A binder for this site has to cover the nonpolar side chains of a helical surface while accommodating the charged residues among them and the exposed backbone of a neighbouring loop. Burying hydrocarbon is generally favourable, but burying a polar group without a partner carries a cost. The target is a post-transcriptional regulator from Erysipelotrichales, possibly just one domain of it, and the binder is an antibody Fv.

Target sequence: MYSINRLPKDIHFLIHSKAFEFGNEGIQKIDAQDIKDYLYNVTWKNKSELEYCDIIDDIMSLSFSVVFDYLKTKVIIEAKNKNISDFNDLIFK

Starting Fv: VH: EVQLQQSGPELVKPGASVKMSCKASGYDFTLFDLHWVKQKPGQGLEWIGFIFELLGFYKYNEKFKGKATLTSDKSSSTAYMELSSLTSKDSAVYYCARELLFFFPLAYWGQGTTLTVSS VL: DVLMTQTPLSLPVSLGDQASISCRSSQSLLYPGGQTGFEWYLQKPGQSPKLLIYKGSIRLSGVPDRFSGSGSGTDFTLKISRVEAEDLGVYYCFQTLHFPLTFGGGTKLEIK

The predicted pose of the binder on its target:
């Protein structure tokens, strides 16, 4: 069991590699912090410890479209001064 | 009411470039992805890419990198696609489409712009 | 790229028939949380494509309930319980989970 509050360095590297895989053509791209933000607020919400293989699976199963929709939701909510919890269940379940 | 109005048909010679437009109305242009889709005559649909204006974000299908350039003008709520180094393979109808909100369903479509590249 | 394979390529029907159209993806379109990045579109002659079904099974508002979508991570089916003349055209499946986003090749629903 690993605490998600203190991830090993090889997991941080995997998150960075996932961000590089997502690459983009625009002015702004998804980075490792964006992926961490999704993982902690959606995938690992209400979790404190996971098996190492589950952590890897959660990172490797991410798709660009899912992470991008999350980031877009946050930006829209912030722009309109709305609570993000109003949207999470509709978008990410 | 959400509307996407595309520019008129284009007839161009090989080697030229063309820039077509998609004018959006009835919503905040900056808050939704705007996608571009190609349809060759009598053939299926091919996704080109999208723009999300609020973040200045663009994503291209690798197949269209170097061929298509997506831009936009926030002040006129207009998206543009420029196609370069045109060949007969670029002859198609090109659609712009807006996503519904969060799941990339393309709920709103422009009427299409027909591009004919003739030698 | 995710390959979307539609069958049949052409589906001749009589008005009032049931119709069934299949789409198979080369990769799973199911992600954590149970949502499916899968859609059905109808393109009538001379018109732009129109969204019918998203998330595999959810009808867009205004789409008749004779249309139903079902499926699992790689295999999806669109059923039309009673074909009407306005249902004729080409049906496309579309996946939105993996870049590049990809369409199926189309299924033409036409009168016998």
């Amino acid at each position: 069991m690993y605490s998600i509050n203190r991830l090993p360095k090889d997991i941080h590297f995997l998150i960075h590699s996932k961000a590089f895989e997502f690459g983009n053509e625009g002015i702004q791209k998804i980075d490792a912090q964006d992926i961490k933000d999704y993982l902690y607020n959606v995938t690992w919400k209400n979790k404190s410890e996971l098996e190492y293989c589950d952590i890897i699976d959660d990172i490797m199963s991410l798709s660009f479209s899912v992470v991008f929709d999350y980031l877009k939701t946050k930006v829209i909510i912030e722009a309109k001064n709305k609570n993000i919890s109003d949207f999470n269940d509709l978008i990410f379940k | 009411e959400v509307q996407l109005q595309q520019s008129g048909p284009e007839l161009v010679k090989p080697g030229a470039s063309v820039k077509m437009s998609c004018k959006a109305s009835g919503y905040d242009f900056t808050l939704f992805d705007l996608h571009w889709v190609k349809q060759k005559p009598g053939q299926g649909l091919e996704w080109i890419g999208f723009i999300f204006e609020l973040l200045g974000f663009y994503k291209y299908n690798e197949k269209f990198k170097g061929k298509a350039t997506l831009t936009s003008d926030k002040s006129s709520s207009t998206a543009y696609m420029e196609l370069s180094s045109l060949t007969s393979k670029d002859s198609a109808v090109y659609y712009c489409a807006r996503e519904l909100l969060f799941f990339f369903p393309l709920a709103y479509w422009g009427q299409g712009t027909t591009l004919t590249v003739s030698s | 790229d995710v390959l979307m394979t539609q069958t049949p390529l052409s589906l001749p029907v009589s008005l009032g028939d049931q119709a069934s159209i299949s789409c198979r993806s080369s990769q799973s379109l199911l992600y954590p949380g149970g949502q499916t990045g899968f859609e059905w579109y109808l393109q009538k002659p001379g018109q732009s494509p129109k969204l019918l079904i998203y998330k595999g099974s959810i009808r867009l508002s205004g789409v008749p309930d004779r249309f139903s979508g079902s499926g699992s991570g790689t295999d999806f089916t669109l059923k039309i319980s009673r074909v009407e003349a306005e249902d004729l055209g080409v049906y496309y499946c579309f996946q939105t989970l993996h870049f590049p986003l990809t369409f199926g090749g189309g299924t033409k629903l036409e009168i016998k």

All structures and binding outcomes here come from computation, not measurement. Numbering runs sequentially along each chain, without an antibody scheme. Binder residues are marked VH or VL, and each trial edits the baseline, meaning the best design so far.

## Trial 1: CDR-H1, L1 and L3

Predicted binding after VH L31W and VL Q35V/F99Y is about the same, so the starting design remains the baseline. VH Trp31 rests on target Val75 and Ala79, whereas leucine only grazed Ile76 and Lys80. VL Val35 gives up the contact with target Lys93, and VL Tyr99 still covers target Phe64 and Ser65. Gains and losses may cancel.

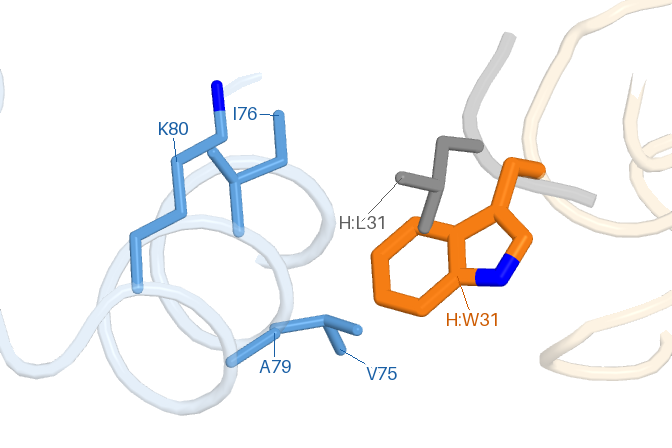
VH L31W near target Val75, Ile76, Ala79 and Lys80, with the old side chain gray, the new one orange and target residues blue. Here and below, any dashes link polar atoms that lie close in one sampled model; the text counts only contacts that most of the models share.

## Trial 2: CDR-H2, H3 and L3

The VH Y58F/F102V and VL L97H variant is predicted to bind worse than the baseline and is dropped. In the baseline, VH Tyr58 lies against target Glu25 and Gly26, VH Phe102 against Thr73 and Ile91, and VL Leu97 against Ser63. The variant has no reliable pose, so the cause stays open.

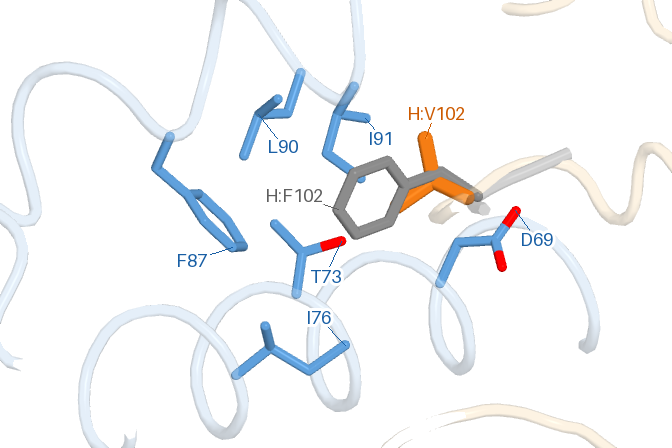
VH F102V near target Thr73, Ile76 and Ile91.

## Trial 3: CDR-H2

VH F57A/Y58K is worth a look because it impairs predicted binding. It is discarded, and its pose is uncertain. VH Phe57 normally touches target Asn24, Gln28, Phe64 and Phe68, bridging loop and helix. Alanine probably leaves that space underfilled, though the neighbouring lysine could also contribute.

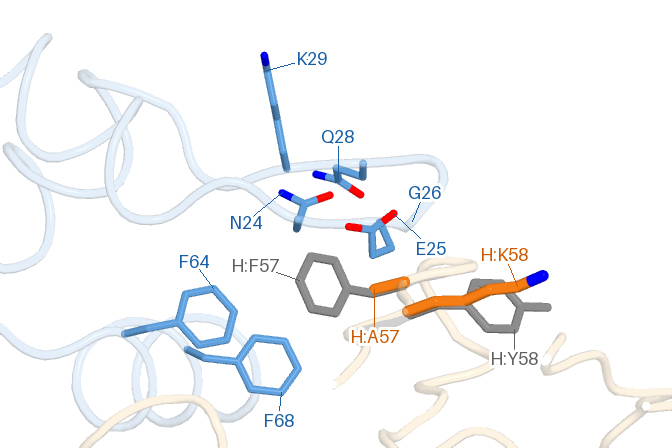
VH F57A/Y58K laid onto the baseline pose, near target Asn24, Glu25, Gly26, Phe64 and Phe68.

## Trial 4: CDR-H1, H3 and L3

Computed against the baseline, VH D33E/F104Y with VL T96I comes out negative and is not kept. The original VH Asp33 forms a salt bridge with target Lys72, VH Phe104 covers Ser65 and Phe68, and the VL Thr96 backbone hydrogen-bonds to Ser65. Larger side chains might crowd this area, but there is no dependable model to check.

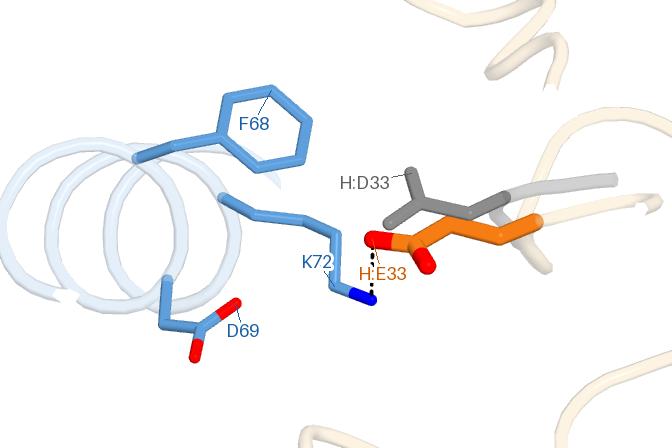
VH D33E near target Phe68, Asp69 and Lys72.

## Trial 5: CDR-H2 and H3

Binding after VH L55H/G56L/F102K is predicted to be weaker, leaving the baseline in place. No convincing pose emerges. VH Leu55 and Phe102 had nonpolar partners in target Val75 and Ile91, which histidine and lysine may suit less well. The third edit falls where the VH Gly56 backbone pairs with target Ile27.

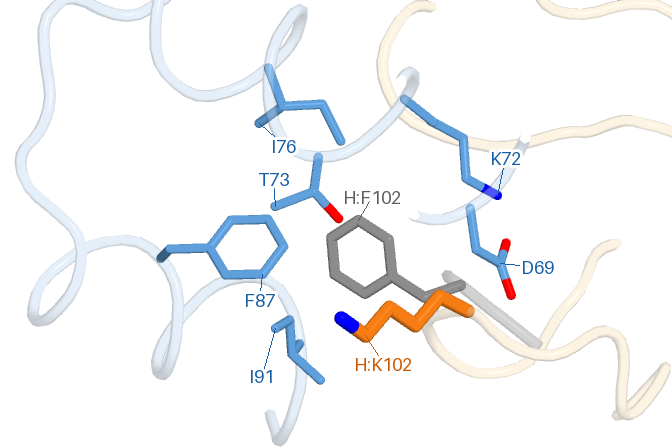
VH F102K near target Asp69, Thr73 and Ile91.

## Trial 6: CDR-L1 and L3

The VL G33Q/F99P variant is judged worse in predicted binding and is set aside. VL Gly33 has no consistent target contact, while VL Phe99 sits on target Phe64 and Ser65. Proline could both reduce that packing and distort the loop, although the pose is too uncertain to confirm it.

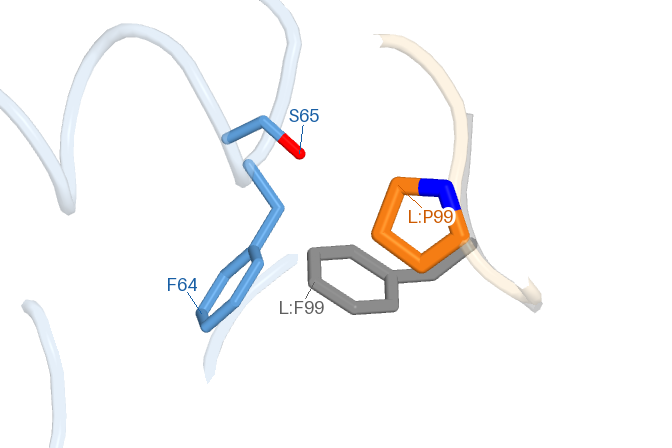
VL F99P near target Phe64 and Ser65.

## Trial 7: CDR-H2 and H3

VH G56K/L101P/F102T is worth a look because it improves predicted binding, and it becomes the baseline. VH Lys56 keeps the backbone hydrogen bond to target Ile27 and adds packing against it, as lysine's long aliphatic stem allows.

VH Pro101, like the leucine before it, hardly touches the target, but may stiffen CDR-H3. VH Thr102 gives up target Thr73 and Ile91, and VH Phe103 also leaves Ile91. Meanwhile, VH Glu99 no longer sits close to target Asp69, which may relieve repulsion. No single edit can claim the gain.

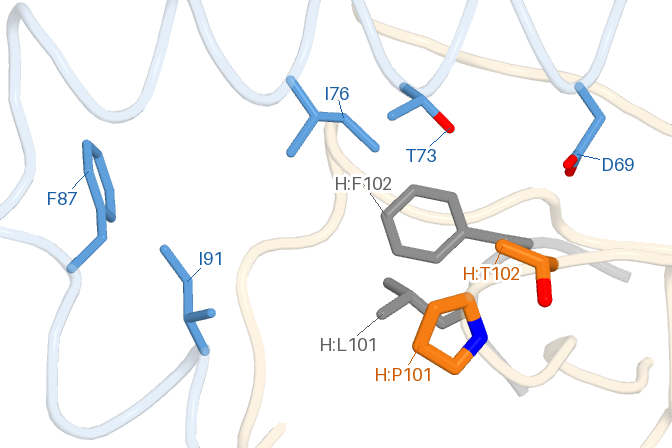
VH L101P/F102T near target Asp69, Thr73 and Ile91.

## Trial 8: CDR-H2 and H3

The computed outcome for VH K56R/Y58R/T102E is roughly flat, so the baseline stands. VH Arg56 shifts its backbone bond from target Ile27 to Gln28. VH Arg58 loses tyrosine's packing and backbone bond at target Glu25, but VH Lys59 gains a salt bridge there, perhaps compensating. VH Glu102, like threonine, only brushes target Asp69.

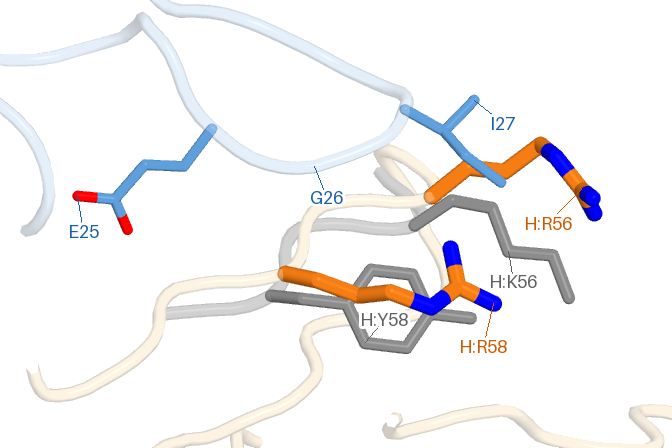
VH K56R/Y58R near target Glu25, Gly26 and Ile27.

## Trial 9: CDR-H1, H2 and H3

Predicted binding after VH L31W/F52N/F103Y is far weaker, and the variant is dropped. With no trustworthy pose, only the old contacts offer clues. VH Leu31 touches target Ile91, and the VH Phe103 backbone bonds to Asp69. VH Phe52 spans target Phe68, Lys72 and Val75, so a small polar asparagine there is a plausible, unproven culprit.

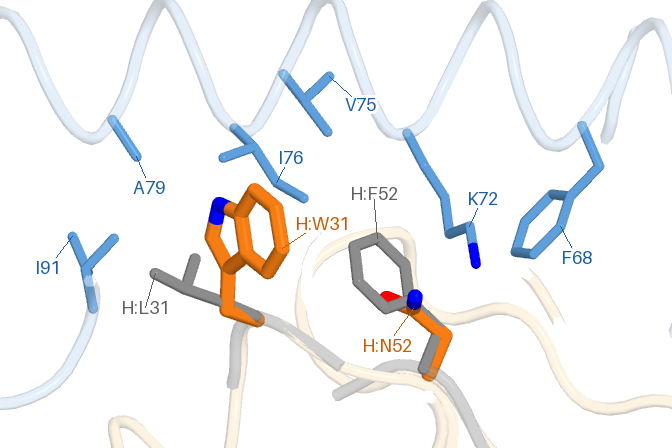
VH L31W/F52N laid onto the baseline pose, near target Phe68, Lys72, Val75 and Ile91.

## Trial 10: CDR-H1 and H2

The VH Y27I/L55F/K59Y variant is predicted to bind far worse and is discarded. Its placement is unresolved. VH Tyr27 barely reaches target Leu90, but VH Leu55 fits against Gln28, Leu71 and Val75, and VH Lys59 hydrogen-bonds to the Phe22 backbone while touching Asn24 and Phe64. Rigid rings may fit poorly in those last two positions.

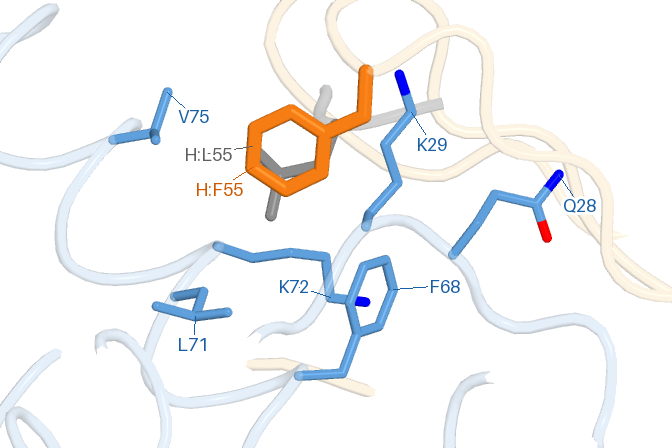
VH L55F near target Gln28, Leu71 and Val75.

## Trial 11: CDR-H1 and L3

VH L31F with VL F99M improves predicted binding, and both edits carry forward. VH Phe31 trades leucine's contact with target Ile91 for Ile76, Ala79 and Lys80, a helical patch whose hydrocarbon plausibly suits a flat ring. VL Met99 keeps target Phe64 but releases Ser65. The wider coverage is an attractive explanation, though neither edit is tested alone.

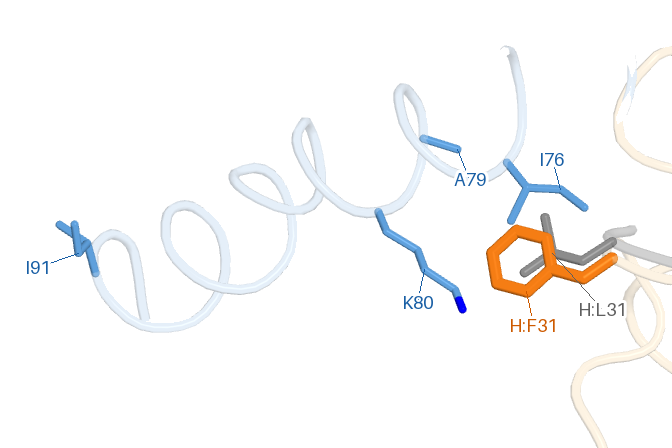
VH L31F near target Ile76, Ala79, Lys80 and Ile91.

## Trial 12: CDR-H1, H3 and L1

Computed against the new baseline, VH F31W/T102I with VL Y31K is negative for binding and is not kept. VL Lys31 retains target Val66 and adds a salt bridge to Asp69. However, VH Trp31 loses target Lys80, and VH Ile102 makes no lasting contact. VH Phe52 and Leu54 leave target Val75 and Ile76, and the VH Phe103 backbone bond to Asp69 disappears. These losses apparently outweigh the new charge pair.

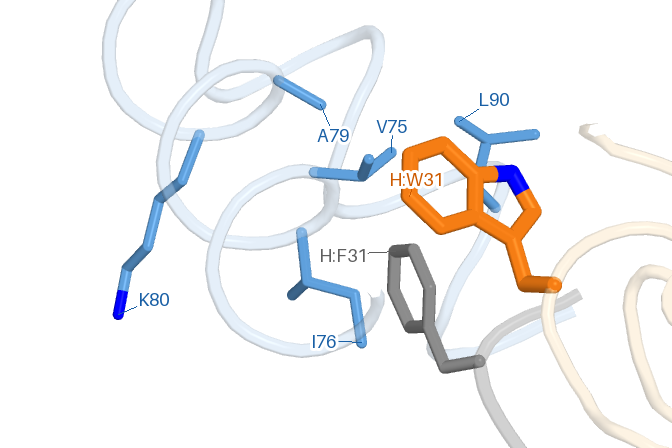
VH F31W near target Ile76, Ala79 and Lys80.

## Trial 13: CDR-H2 and L3

Binding after VH F57W and VL L97V/M99I is predicted to be much weaker, so the baseline holds. VH Trp57 gains target Leu71 and a hydrogen bond to the Gln28 backbone, but loses Ile30 and Phe64. VH Phe52 also comes off target Phe68 and Val75, suggesting that the larger ring displaces its neighbours. VL Val97 loses target Ser63, while VL Ile99 still touches Phe64.

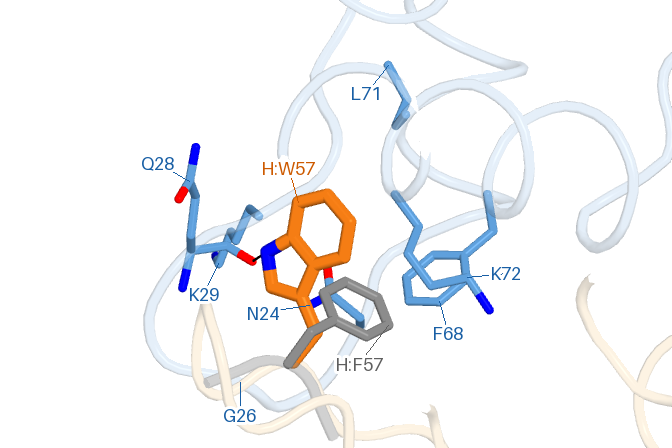
VH F57W near target Gln28, Phe68 and Leu71.

## Trial 14: CDR-H3 and L3

The VH F103L and VL L97E variant is judged about equivalent in predicted binding and is not adopted. VH Leu103 exchanges a backbone bond to target Asp69 for packing on Ser65, Val66 and Asp69. VL Glu97 still hydrogen-bonds to target Ser63 and, through its backbone, Ser65, which may explain why such different chemistry is tolerated.

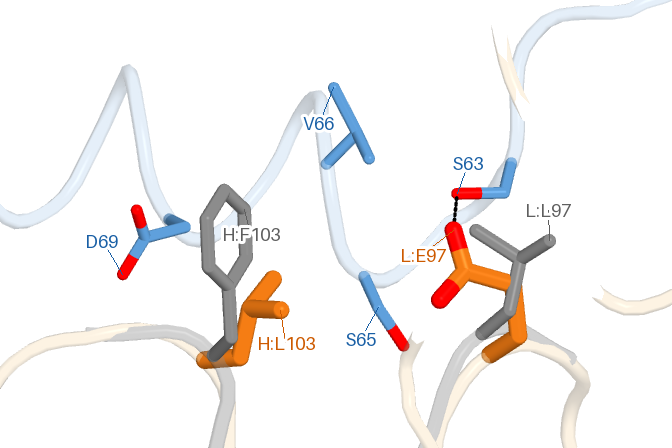
VH F103L and VL L97E near target Ser63, Ser65, Val66 and Asp69.

## Trial 15: CDR-H1, H2 and H3

VH D33N/Y58W/E99D strengthens predicted binding and becomes the baseline. VH Trp58 covers target Glu25 as well as Gly26, where tyrosine in the preceding baseline covered only Gly26. Surprisingly, both salt bridges to target Lys72 disappear as VH Asp33 is neutralised and VH Glu99 shortened. The VH Pro101 backbone bonds to Lys72 instead, and VH Thr102 settles against target Asp69. Less negative charge near Asp69 might help, but the contacts do not settle it.

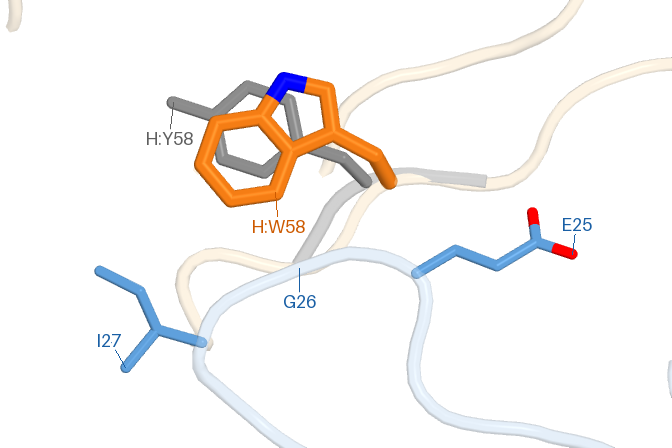
VH Y58W near target Glu25, Gly26 and Ile27.

## Trial 16: CDR-H3 and L1

The computed outcome for VH F103G with VL G33N is essentially flat, and neither edit is kept. VH Gly103 preserves the backbone bond to target Asp69, suggesting that the ring contributes little, although VH Thr102 loses its packing there. VL Asn33, like glycine, finds no regular partner.

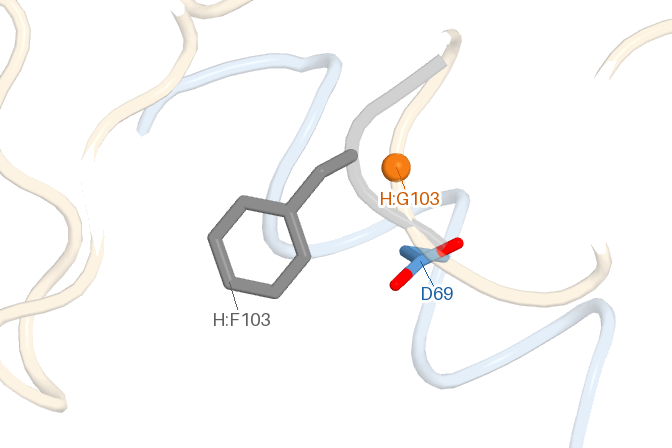
VH F103G near target Asp69.

## Trial 17: CDR-H2 and L2

Predicted binding after VH F57L/W58I and VL L60F is stronger, and all three edits are kept. VH Leu57 retains target Phe68 and gains Asn24 while giving up Gln28, Ile30 and Phe64. VH Ile58 leaves target Gly26 but adds a backbone bond to Glu25. Nearby, VH Asn33, Phe52 and Lys59 gain packing on target Phe68, Val75 and Asn24, respectively, so smaller side chains may let the loop seat better. VL residue 60 has no steady contact before or after.

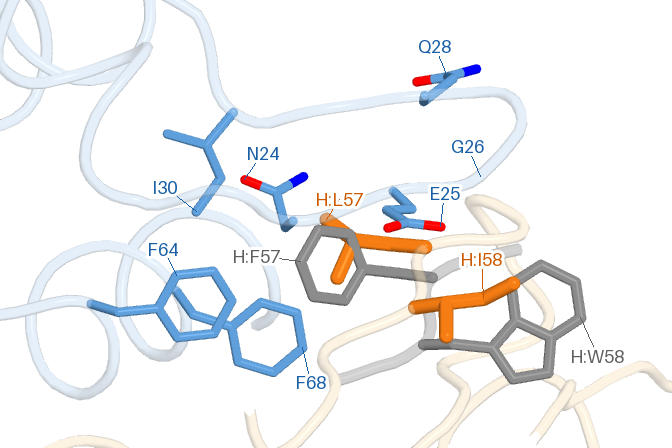
VH F57L/W58I near target Asn24, Glu25, Phe64 and Phe68.

## What the predictions favor

The trial 17 design is the best overall, with a confidently modelled interface and far better predicted binding than the start. It carries VH L31F/D33N/G56K/F57L/Y58I/E99D/L101P/F102T and VL L60F/F99M.

Final Fv: VH: EVQLQQSGPELVKPGASVKMSCKASGYDFTFFNLHWVKQKPGQGLEWIGFIFELLKLIKYNEKFKGKATLTSDKSSSTAYMELSSLTSKDSAVYYCARDLPTFFPLAYWGQGTTLTVSS VL: DVLMTQTPLSLPVSLGDQASISCRSSQSLLYPGGQTGFEWYLQKPGQSPKLLIYKGSIRFSGVPDRFSGSGSGTDFTLKISRVEAEDLGVYYCFQTLHMPLTFGGGTKLEIK

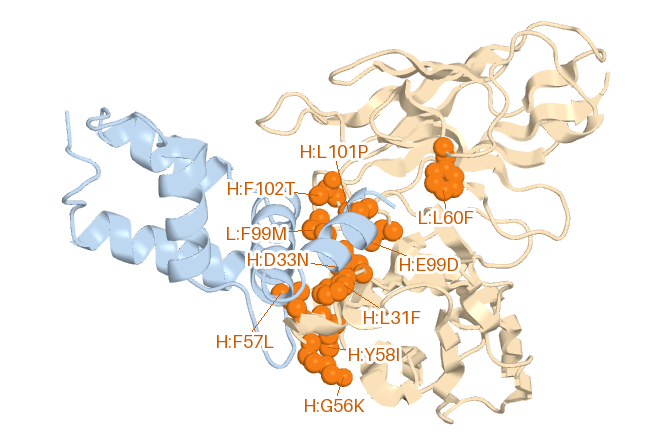
The whole final complex, with the target pale blue, the binder pale orange and side chains that differ from the start as orange spheres.

The predictions favor well-fitted nonpolar packing on the target's helices. VH Phe50, Phe52, Leu57 and Phe104 surround target Phe68, VH Leu54 and Leu55 cover Val75, VH Phe31 reaches Ile76 and Lys80, and VL Met99 meets Phe64.

The polar contacts rely heavily on backbone. VH Leu55, Lys56 and Ile58 pair with target Gln28, Ile27 and Glu25, VH Phe103 bonds to Asp69, and VL Thr96 and Leu97 bond to Ser65. VH 103 and VL 97 accordingly tolerate some very different side chains. VH Lys59 hydrogen-bonds to the target Phe22 backbone, VH Lys65 pairs with Glu25, and target Lys72 ends with one acidic partner, VH Asp99, whose salt bridge is present in the final model.

Since every trial combines edits, the warnings are inferences. The predictions argue against a small polar residue at VH 52, alanine or tryptophan at VH 57, and rings at VH 55 and 59. They favor a medium hydrophobic side chain at VH 57, phenylalanine over tryptophan at VH 31, and preserving packing over adding a salt bridge at its expense.